# Editing a minibinder against the winged helix of SelB

Target, from the winged-helix region of *Anaeroglobus geminatus* elongation factor SelB: MSDGACKEEGSLIAAASFTVKFNEKQTALRKKIEETVLKSGYTPVKKAEFYSLDQEAEGVVEALCGSSFVQLTPEYVISGEYFNKAVQAIHDYIREHGRMALGDFRDITDSSRKSSMLILEYADSLDITRRVENYRVLGSYWNRQQ

Starting design, a 70-residue minibinder: MNEIIERARRVLRQGELSEEQLDQAQSIALELVDVVDENEDTALYKRFVAFYDEYYDKAAELRRRERRRQ

Here is the predicted structure of the unmutated complex.
């Protein structure tokens, strides 16, 4: 709905008013999307699930992928908090057991094979893990931490 | 499921490696990974594993190409 073309008194106050509305609307949308992904835990969420919420949702999701979200693939995101938890769990498990199978990660996170595949493939791409046959060991990322 | 896996493998083998082909193959892998069961159908499971290994190798290659471009 256009309101600027019908009003003669286009003033700085009206422009400031519109700016505040956009900021407040984007903030509310961002918080809703952040809460949804956080509540999903280790289960990645399709980015497209948010696009029907608002015409600006796609832009908000993309902005979050640089901050509170980790983009596992072009389609899926997970909370950065839960990705950090996953990385810590991977590290501790492999240090204790020498290796980690997909099923071990699934059990640790109480998640699905699909969720585990998405997270572990991303971890491989960061050299956090290295895939060997049907299991994983720690990758070179951990050497760089020293 | 055999037919779906065979089509996915053909997509992976066609033309030059692209993000679109890998996204399609990953979608199929994600649909199948929770439903294939070695104990129920060992042959199907082995075909899925072979497909997943092929997909994984190609996905890793594309990641290496993208790193070089940055």
């Amino acid at each position: 709905m256009s309101d600027g073309a019908c009003k003669e008194e286009g003033s700085l106050i009206a422009a400031a008013s519109f700016t505040v509305k956009f900021n407040e609307k984007q903030t509310a949308l961002r918080k809703k999307i952040e809460e949804t992904v956080l509540k999903s835990g280790y289960t990645p969420v399709k980015k497209a699930e948010f696009y029907s919420l608002d015409q600006e949702a796609e832009g908000v999701v993309e902005a979050l992928c640089g901050s509170s979200f980790v983009q596992l693939t072009p389609e899926y995101v997970i909370s950065g908090e839960y990705f950090n938890k996953a990385v810590q769990a991977i590290h501790d498990y492999i240090r204790e057991h020498g290796r980690m199978a997909l099923g071990d990660f699934r059990d640790i996170t109480d998640s699905s094979r699909k969720s585990s595949m998405l997270i572990l493939e991303y971890a491989d791409s960061l050299d956090i893990t290295r895939r060997v046959e049907n299991y994983r060991v720690l990758g070179s990322y951990w050497n760089r931490q020293q | 499921m055999n037919e779906i896996i065979e089509r996915a493998r053909r997509v992976l083998r066609q033309g030059e490696l692209s993000e679109e082909q890998l996204d399609q193959a990953q979608s199929i892998a994600l649909e199948l990974v929770d439903v294939v069961d070695e104990n129920e159908d060992t042959a199907l499971y082995k075909r899925f594993v072979a497909f997943y290994d092929e997909y994984y190798d190609k996905a890793a290659e594309l990641r290496r190409r993208e790193r070089r471009r940055q």

The site centres on a helical stretch of the target carrying Arg113, Lys114, Met117, Leu118, Glu121, Asp124 and Ser125. Around it lie strand residues, including Arg131, and the loop residues Pro74, Glu75, Ser112 and Asp127. The binder meets this surface mainly with its second and third helices. Below, residues numbered up to 70 are the binder's, and higher numbers are the target's.

Nothing here was tested at the bench: all structures and effects on binding are model predictions. Each round edits the incumbent, the best design so far, and is judged against it.

## Round 1: tryptophan in place of Asp34

With tryptophan in place of Asp34, on helix 2, predicted binding is much weaker. The aspartate hydrogen-bonds to the backbone of the target's Arg113, whereas the variant has no reliable bound arrangement. A bulky indole is probably a poor substitute for a small hydrogen-bond acceptor so near the target's main chain.

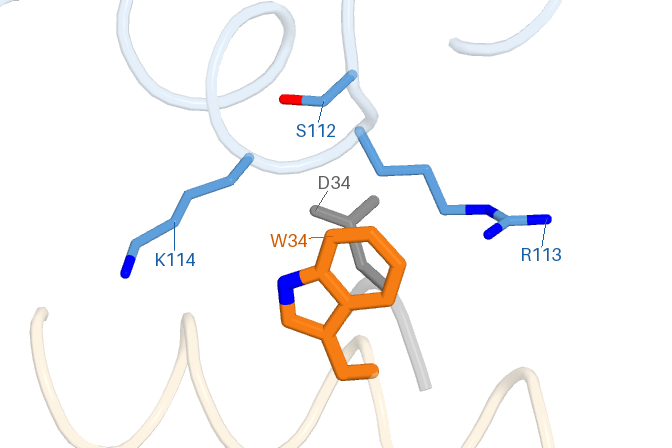
Tryptophan (orange) in place of Asp34 (gray), with the target's Ser112, Arg113 and Lys114 in blue. Each close-up shows one of several predicted models, with close polar atoms joined by dashes; only those that persist from model to model count as bonds in the text.

## Round 2: glutamate in place of Tyr56

Glutamate in place of Tyr56, on helix 3, ranks far worse. The tyrosine lies against Glu121 and Arg131 and hydrogen-bonds to Asp124; after the edit, the binder cannot be placed with confidence. Losing the ring and bringing negative charge near the target's acids could both contribute.

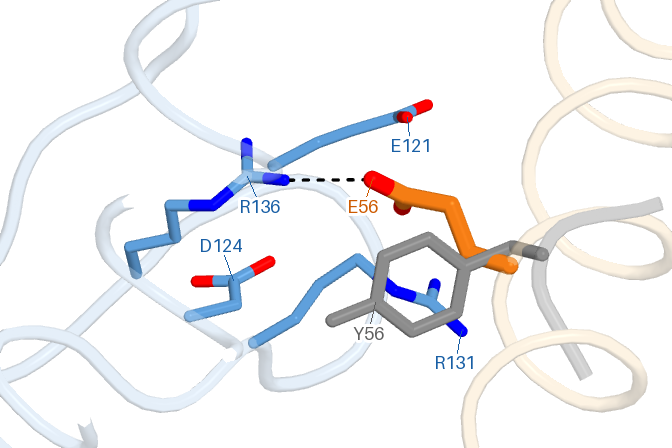
Glutamate in place of Tyr56, with target residues Glu121, Asp124, Arg131 and Arg136.

## Round 3: glutamate in place of Asp34

Glutamate in place of Asp34 ranks about the same, so the aspartate stays. The longer side chain trades the bond to Arg113's backbone for hydrogen bonds to Ser112 and the backbone of Lys114, and it also rests against Lys114. Set beside the tryptophan result, this suggests that a carboxylate matters here more than its exact reach.

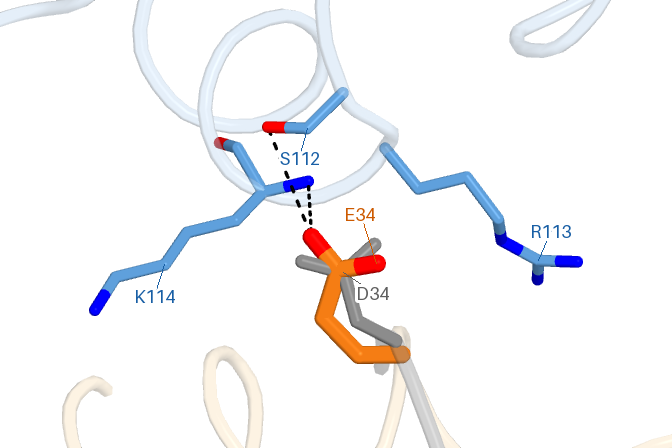
Glutamate in place of Asp34, beside the target's Ser112, Arg113 and Lys114.

## Round 4: lysine in place of Tyr55

Lysine in place of Tyr55, on helix 3, is expected to give a much weaker binder. The tyrosine hydrogen-bonds to Glu121. Lysine could in principle pair with that acid, but no dependable complex emerges, so opposite charge apparently cannot replace a hydroxyl held on a rigid ring.

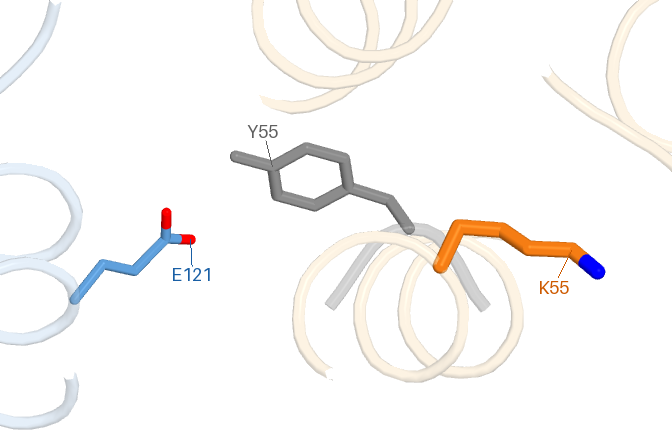
Lysine in place of Tyr55, overlaid on the earlier design's pose, with the target's Glu121.

## Round 5: alanine in place of Leu30

With alanine in place of Leu30, on helix 2, the modelled interaction gets much stronger. Leucine touches Lys114, Met117 and Leu118, while alanine reaches only Lys114. Its neighbours pick up the rest: the binder's Gln26 now meets Leu118, and Ala29 meets Met117. A plausible reading is that leucine props the helix away from the target, and trimming it lets the whole face settle. The Ala30 design becomes the incumbent.

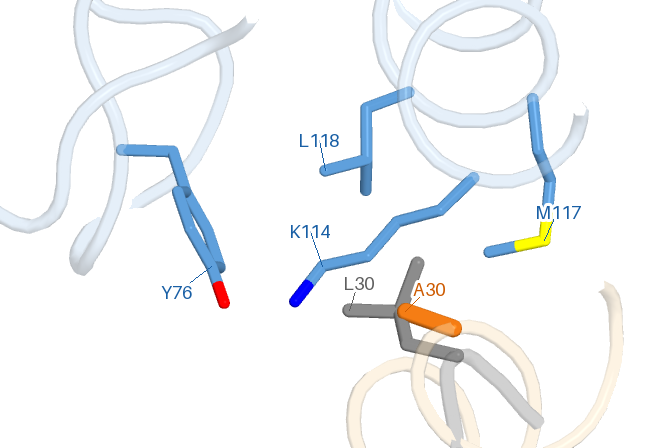
Alanine in place of Leu30, with target residues Tyr76, Lys114, Met117 and Leu118.

## Round 6: valine in place of Asp37

Valine in place of Asp37 underperforms by a wide margin in silico. This aspartate, in the loop after helix 2, has no consistent contact with the target, yet the variant lacks a trustworthy docked position. The contacts don't explain it. Perhaps a β-branched side chain distorts the loop, where the neighbouring Val36 makes a backbone hydrogen bond to Arg113.

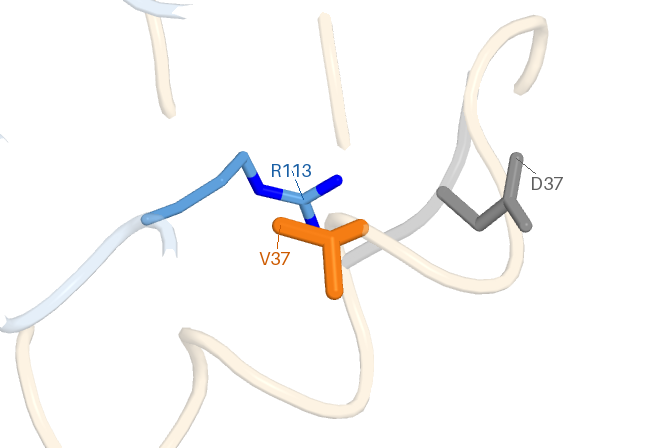
Valine in place of Asp37, superimposed on the earlier design's pose, with the target's Arg113.

## Round 7: histidine in place of Asp23

Histidine in place of Asp23, on helix 2, is expected to make a stronger binder. The aspartate only grazes Pro74. Histidine sits against both Pro74 and Glu75, and the binder's Ser27 gains a hydrogen bond to Glu75. The ring probably offers this target loop more surface while removing a negative charge near its glutamate. His23 joins Ala30 in the incumbent.

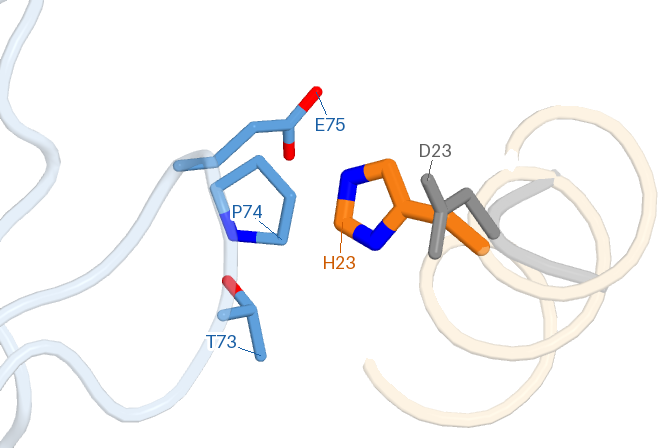
Histidine in place of Asp23, beside the target's Thr73, Pro74 and Glu75.

## Round 8: valine in place of Asp37, with His23 present

On the new incumbent, valine in place of Asp37 again ranks far worse. As before, the aspartate has no lasting target contact and the variant's placement is uncertain. The repeat supports an indirect role for Asp37, though the mechanism remains a guess.

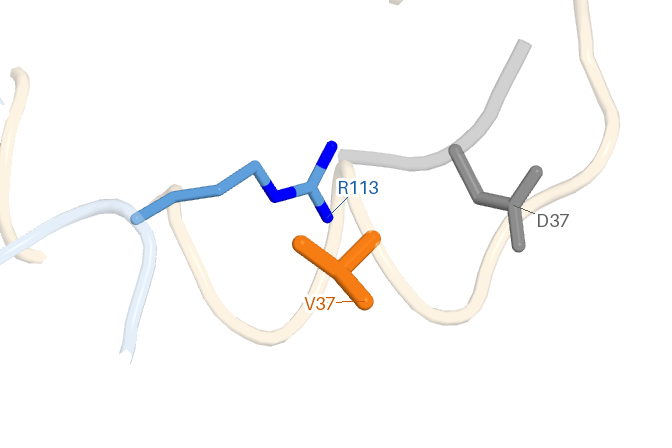
Valine in place of Asp37, laid over the earlier design's pose, with target residue Arg113.

## Round 9: tryptophan in place of Tyr55

Predicted binding is much weaker with tryptophan in place of Tyr55. Tyrosine both touches Glu121 and hydrogen-bonds to it, whereas tryptophan only touches it. The binder's Val33 gains contact with Met117, but Ala29 loses Met117 and Tyr56 loses Glu121. The larger ring seems to shift its neighbours as well as forfeiting the hydrogen bond.

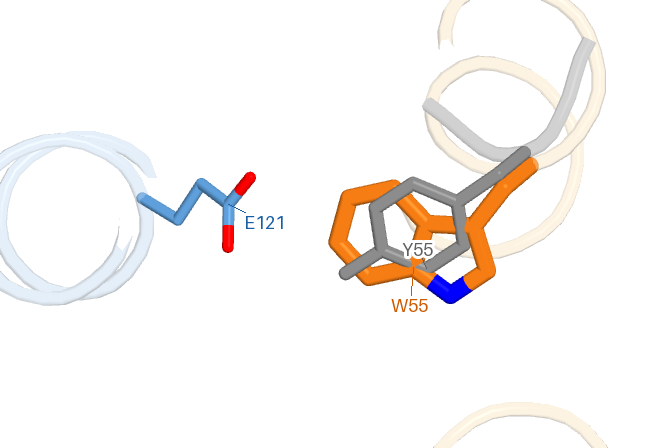
Tryptophan in place of Tyr55, next to the target's Glu121.

## Round 10: leucine in place of Arg67

Leucine in place of Arg67, near the end of helix 3, ranks worse. In the incumbent, the arginine hydrogen-bonds to the backbone of Ser125 and forms a salt bridge with Asp127. Leucine holds no stable contact, presumably because this polar edge calls for reach and positive charge.

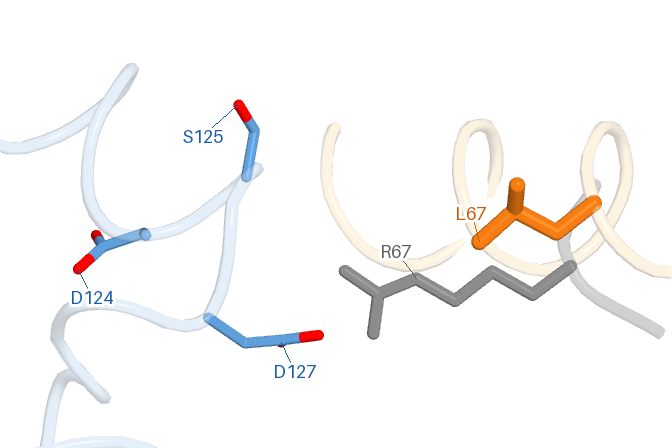
Leucine in place of Arg67, with the target's Asp124, Ser125 and Asp127.

## Round 11: arginine in place of Tyr55

Arginine in place of Tyr55 makes the modelled interaction much weaker. The tyrosine's packing and hydrogen bond with Glu121 give way to a complex too uncertain to interpret. With lysine, tryptophan and arginine all faring poorly, the position appears to need tyrosine's particular geometry more than just any hydrogen-bond donor.

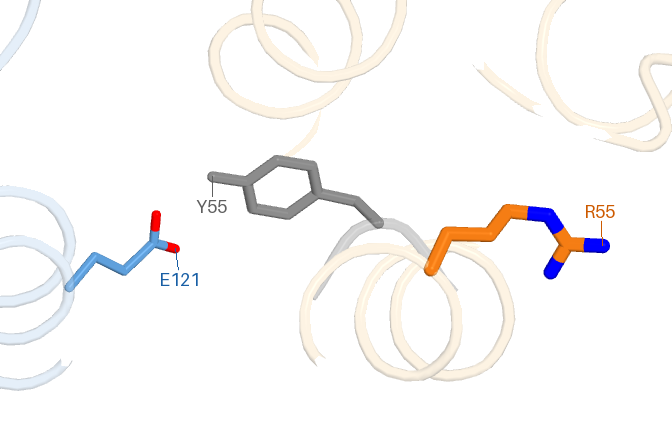
Arginine in place of Tyr55, overlaid on the earlier design's pose, with the target's Glu121.

## Round 12: tyrosine in place of Val33

Tyrosine in place of Val33, on helix 2, underperforms in silico. Valine nestles against Arg113 and Lys114. Tyrosine keeps the Arg113 contact and the backbone hydrogen bond to it, but swaps Lys114 for Leu102 and Met117. The binder's Ala30 gains Met117, while Ser27 loses its bond to Glu75. The ring may nudge helix 2 enough to cost more than its new contacts return.

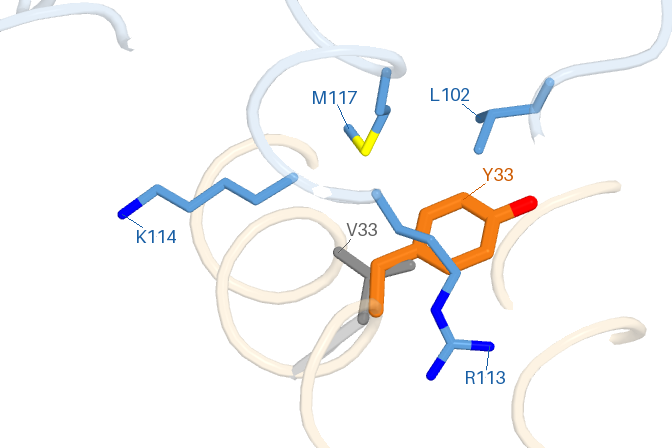
Tyrosine in place of Val33, among target residues Leu102, Arg113, Lys114 and Met117.

## Round 13: proline in place of Ala29

Proline in place of Ala29 is expected to be a far weaker binder. The alanine rests on Met117, and the variant finds no convincing way to dock. Proline has no backbone NH and tends to kink helices, so it likely disturbs a closely fitted part of helix 2.

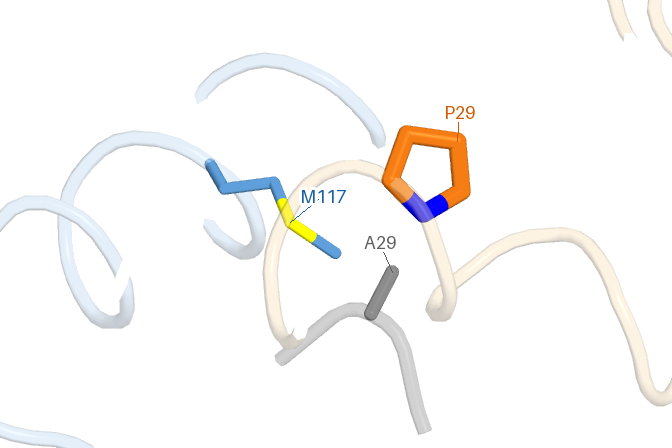
Proline in place of Ala29, superimposed on the earlier design's pose, with the target's Met117.

## Round 14: glycine in place of Asp53

With glycine in place of Asp53, on helix 3, predicted binding is weaker. The aspartate's salt bridge to Arg131 disappears, and glycine offers no contact in return. The lost charge pair is the simplest explanation, although glycine may also loosen the helix.

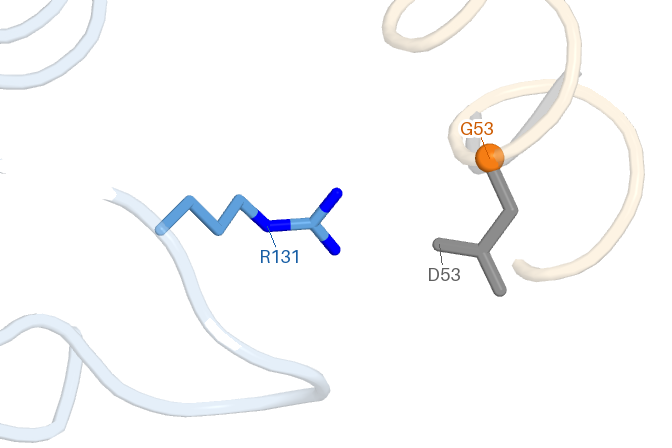
Glycine in place of Asp53, with the target's Arg131.

## Round 15: valine in place of Ala29

Valine in place of Ala29 ranks far worse. Like alanine, it touches Met117, but the binder's Gln26 no longer rests on Leu118 and its Glu31 loses a salt bridge to Lys114. Together with the proline result, this suggests that position 29 needs a small residue that sits comfortably in a helix.

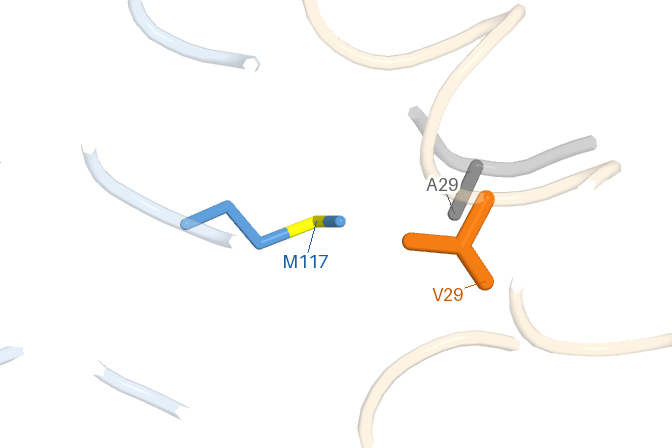
Valine in place of Ala29, beside the target's Met117.

## Round 16: methionine in place of Gln26

The modelled interaction gets much weaker with methionine in place of Gln26, on helix 2. Glutamine lies against Leu118 and hydrogen-bonds to Glu121. Methionine touches Met117 and Leu118 but cannot donate that bond. Extra hydrophobic contact apparently fails to make up for depriving the acid of a polar partner.

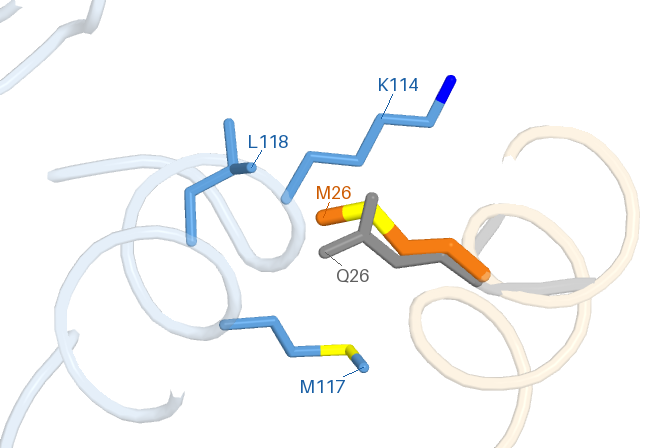
Methionine in place of Gln26, with the old binder laid onto the new pose and the target's Lys114, Met117 and Leu118 drawn.

## Round 17: valine in place of Ala30

Valine in place of Ala30 underperforms the incumbent in silico. It adds Met117 and Leu118 to alanine's contact with Lys114, much like the original leucine, and the binder's Val33 gains Met117. However, Gln26 loses Leu118, Ser27 its bond to Glu75, and Tyr56 its packing on Glu121. Both larger residues seem to make their own contacts at the expense of the wider fit.

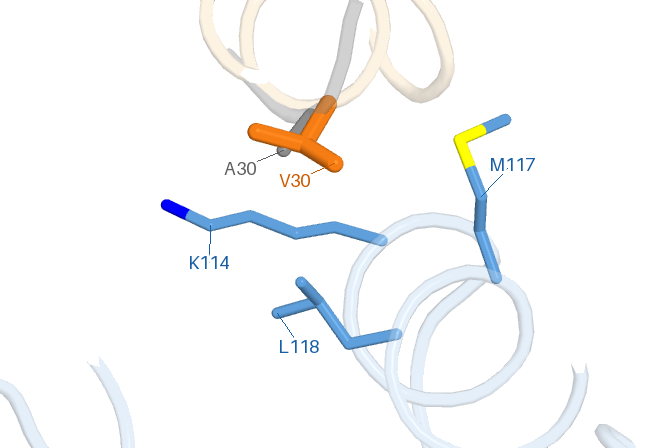
Valine in place of Ala30, with target residues Lys114, Met117 and Leu118.

## Round 18: tryptophan in place of Tyr56

With tryptophan in place of Tyr56, predicted binding is far weaker. The indole keeps contact with Glu121 and Arg131 but touches Asp124 without hydrogen-bonding to it. The binder's Val33 gains Met117, while Gln26 loses Leu118 and Arg67 loses its bond to Ser125's backbone. As the glutamate variant also suggests, the position seems to need both a ring of the right size and a well-placed donor.

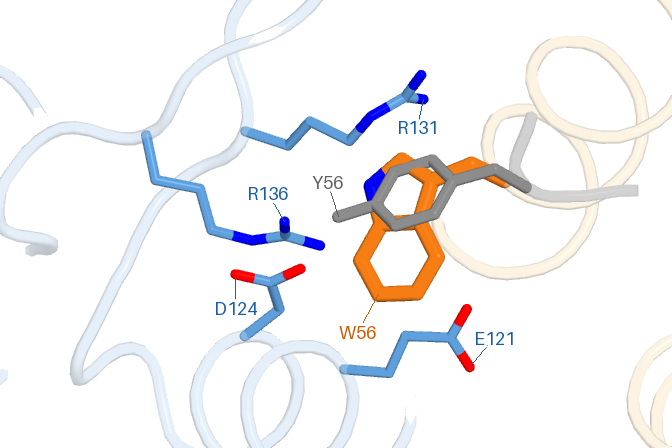
Tryptophan in place of Tyr56, among the target's Glu121, Asp124, Arg131 and Arg136.

## The final design and what the predictions favor

The best design carries alanine in place of Leu30 and histidine in place of Asp23. It ranks far better than the start, and its interface is modelled with confidence.

Final sequence: MNEIIERARRVLRQGELSEEQLHQAQSIAAELVDVVDENEDTALYKRFVAFYDEYYDKAAELRRRERRRQ

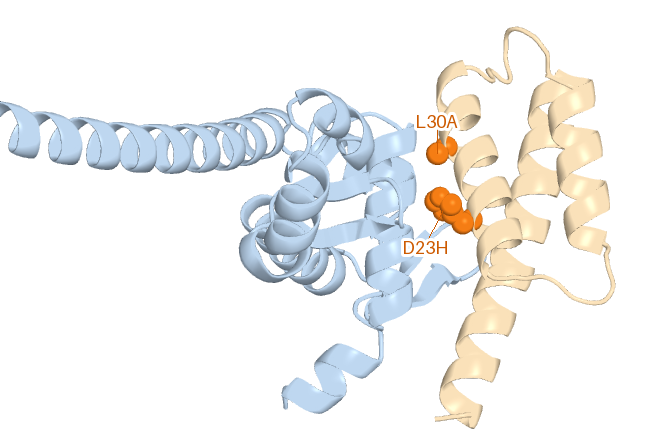
The whole final complex, with the target in pale blue, the binder in pale orange and the side chains that differ from the start as orange spheres.

Along helix 2, the predictions favor a low profile against the target's Lys114, Met117 and Leu118: alanine at 29 and 30, and a compact valine at 33. At one end, histidine at 23 suits the Pro74–Glu75 loop. At the other, either aspartate or glutamate at 34 can accept hydrogen bonds from the target's backbone.

The target's acids appear to want precisely placed donors. Glu121 takes hydrogen bonds from Gln26, Tyr55 and the untested Tyr52, while Asp124 takes one from Tyr56. Further out, the predictions favor complementary charges, with Asp53 facing Arg131 and Arg67 facing Asp127.

They disfavor extra bulk on the helix 2 face, proline at 29, tryptophan or charged replacements for Tyr55 and Tyr56, and trading polar bonds for hydrophobic contact. Asp37 is also best kept, even though it has no steady contact with the target.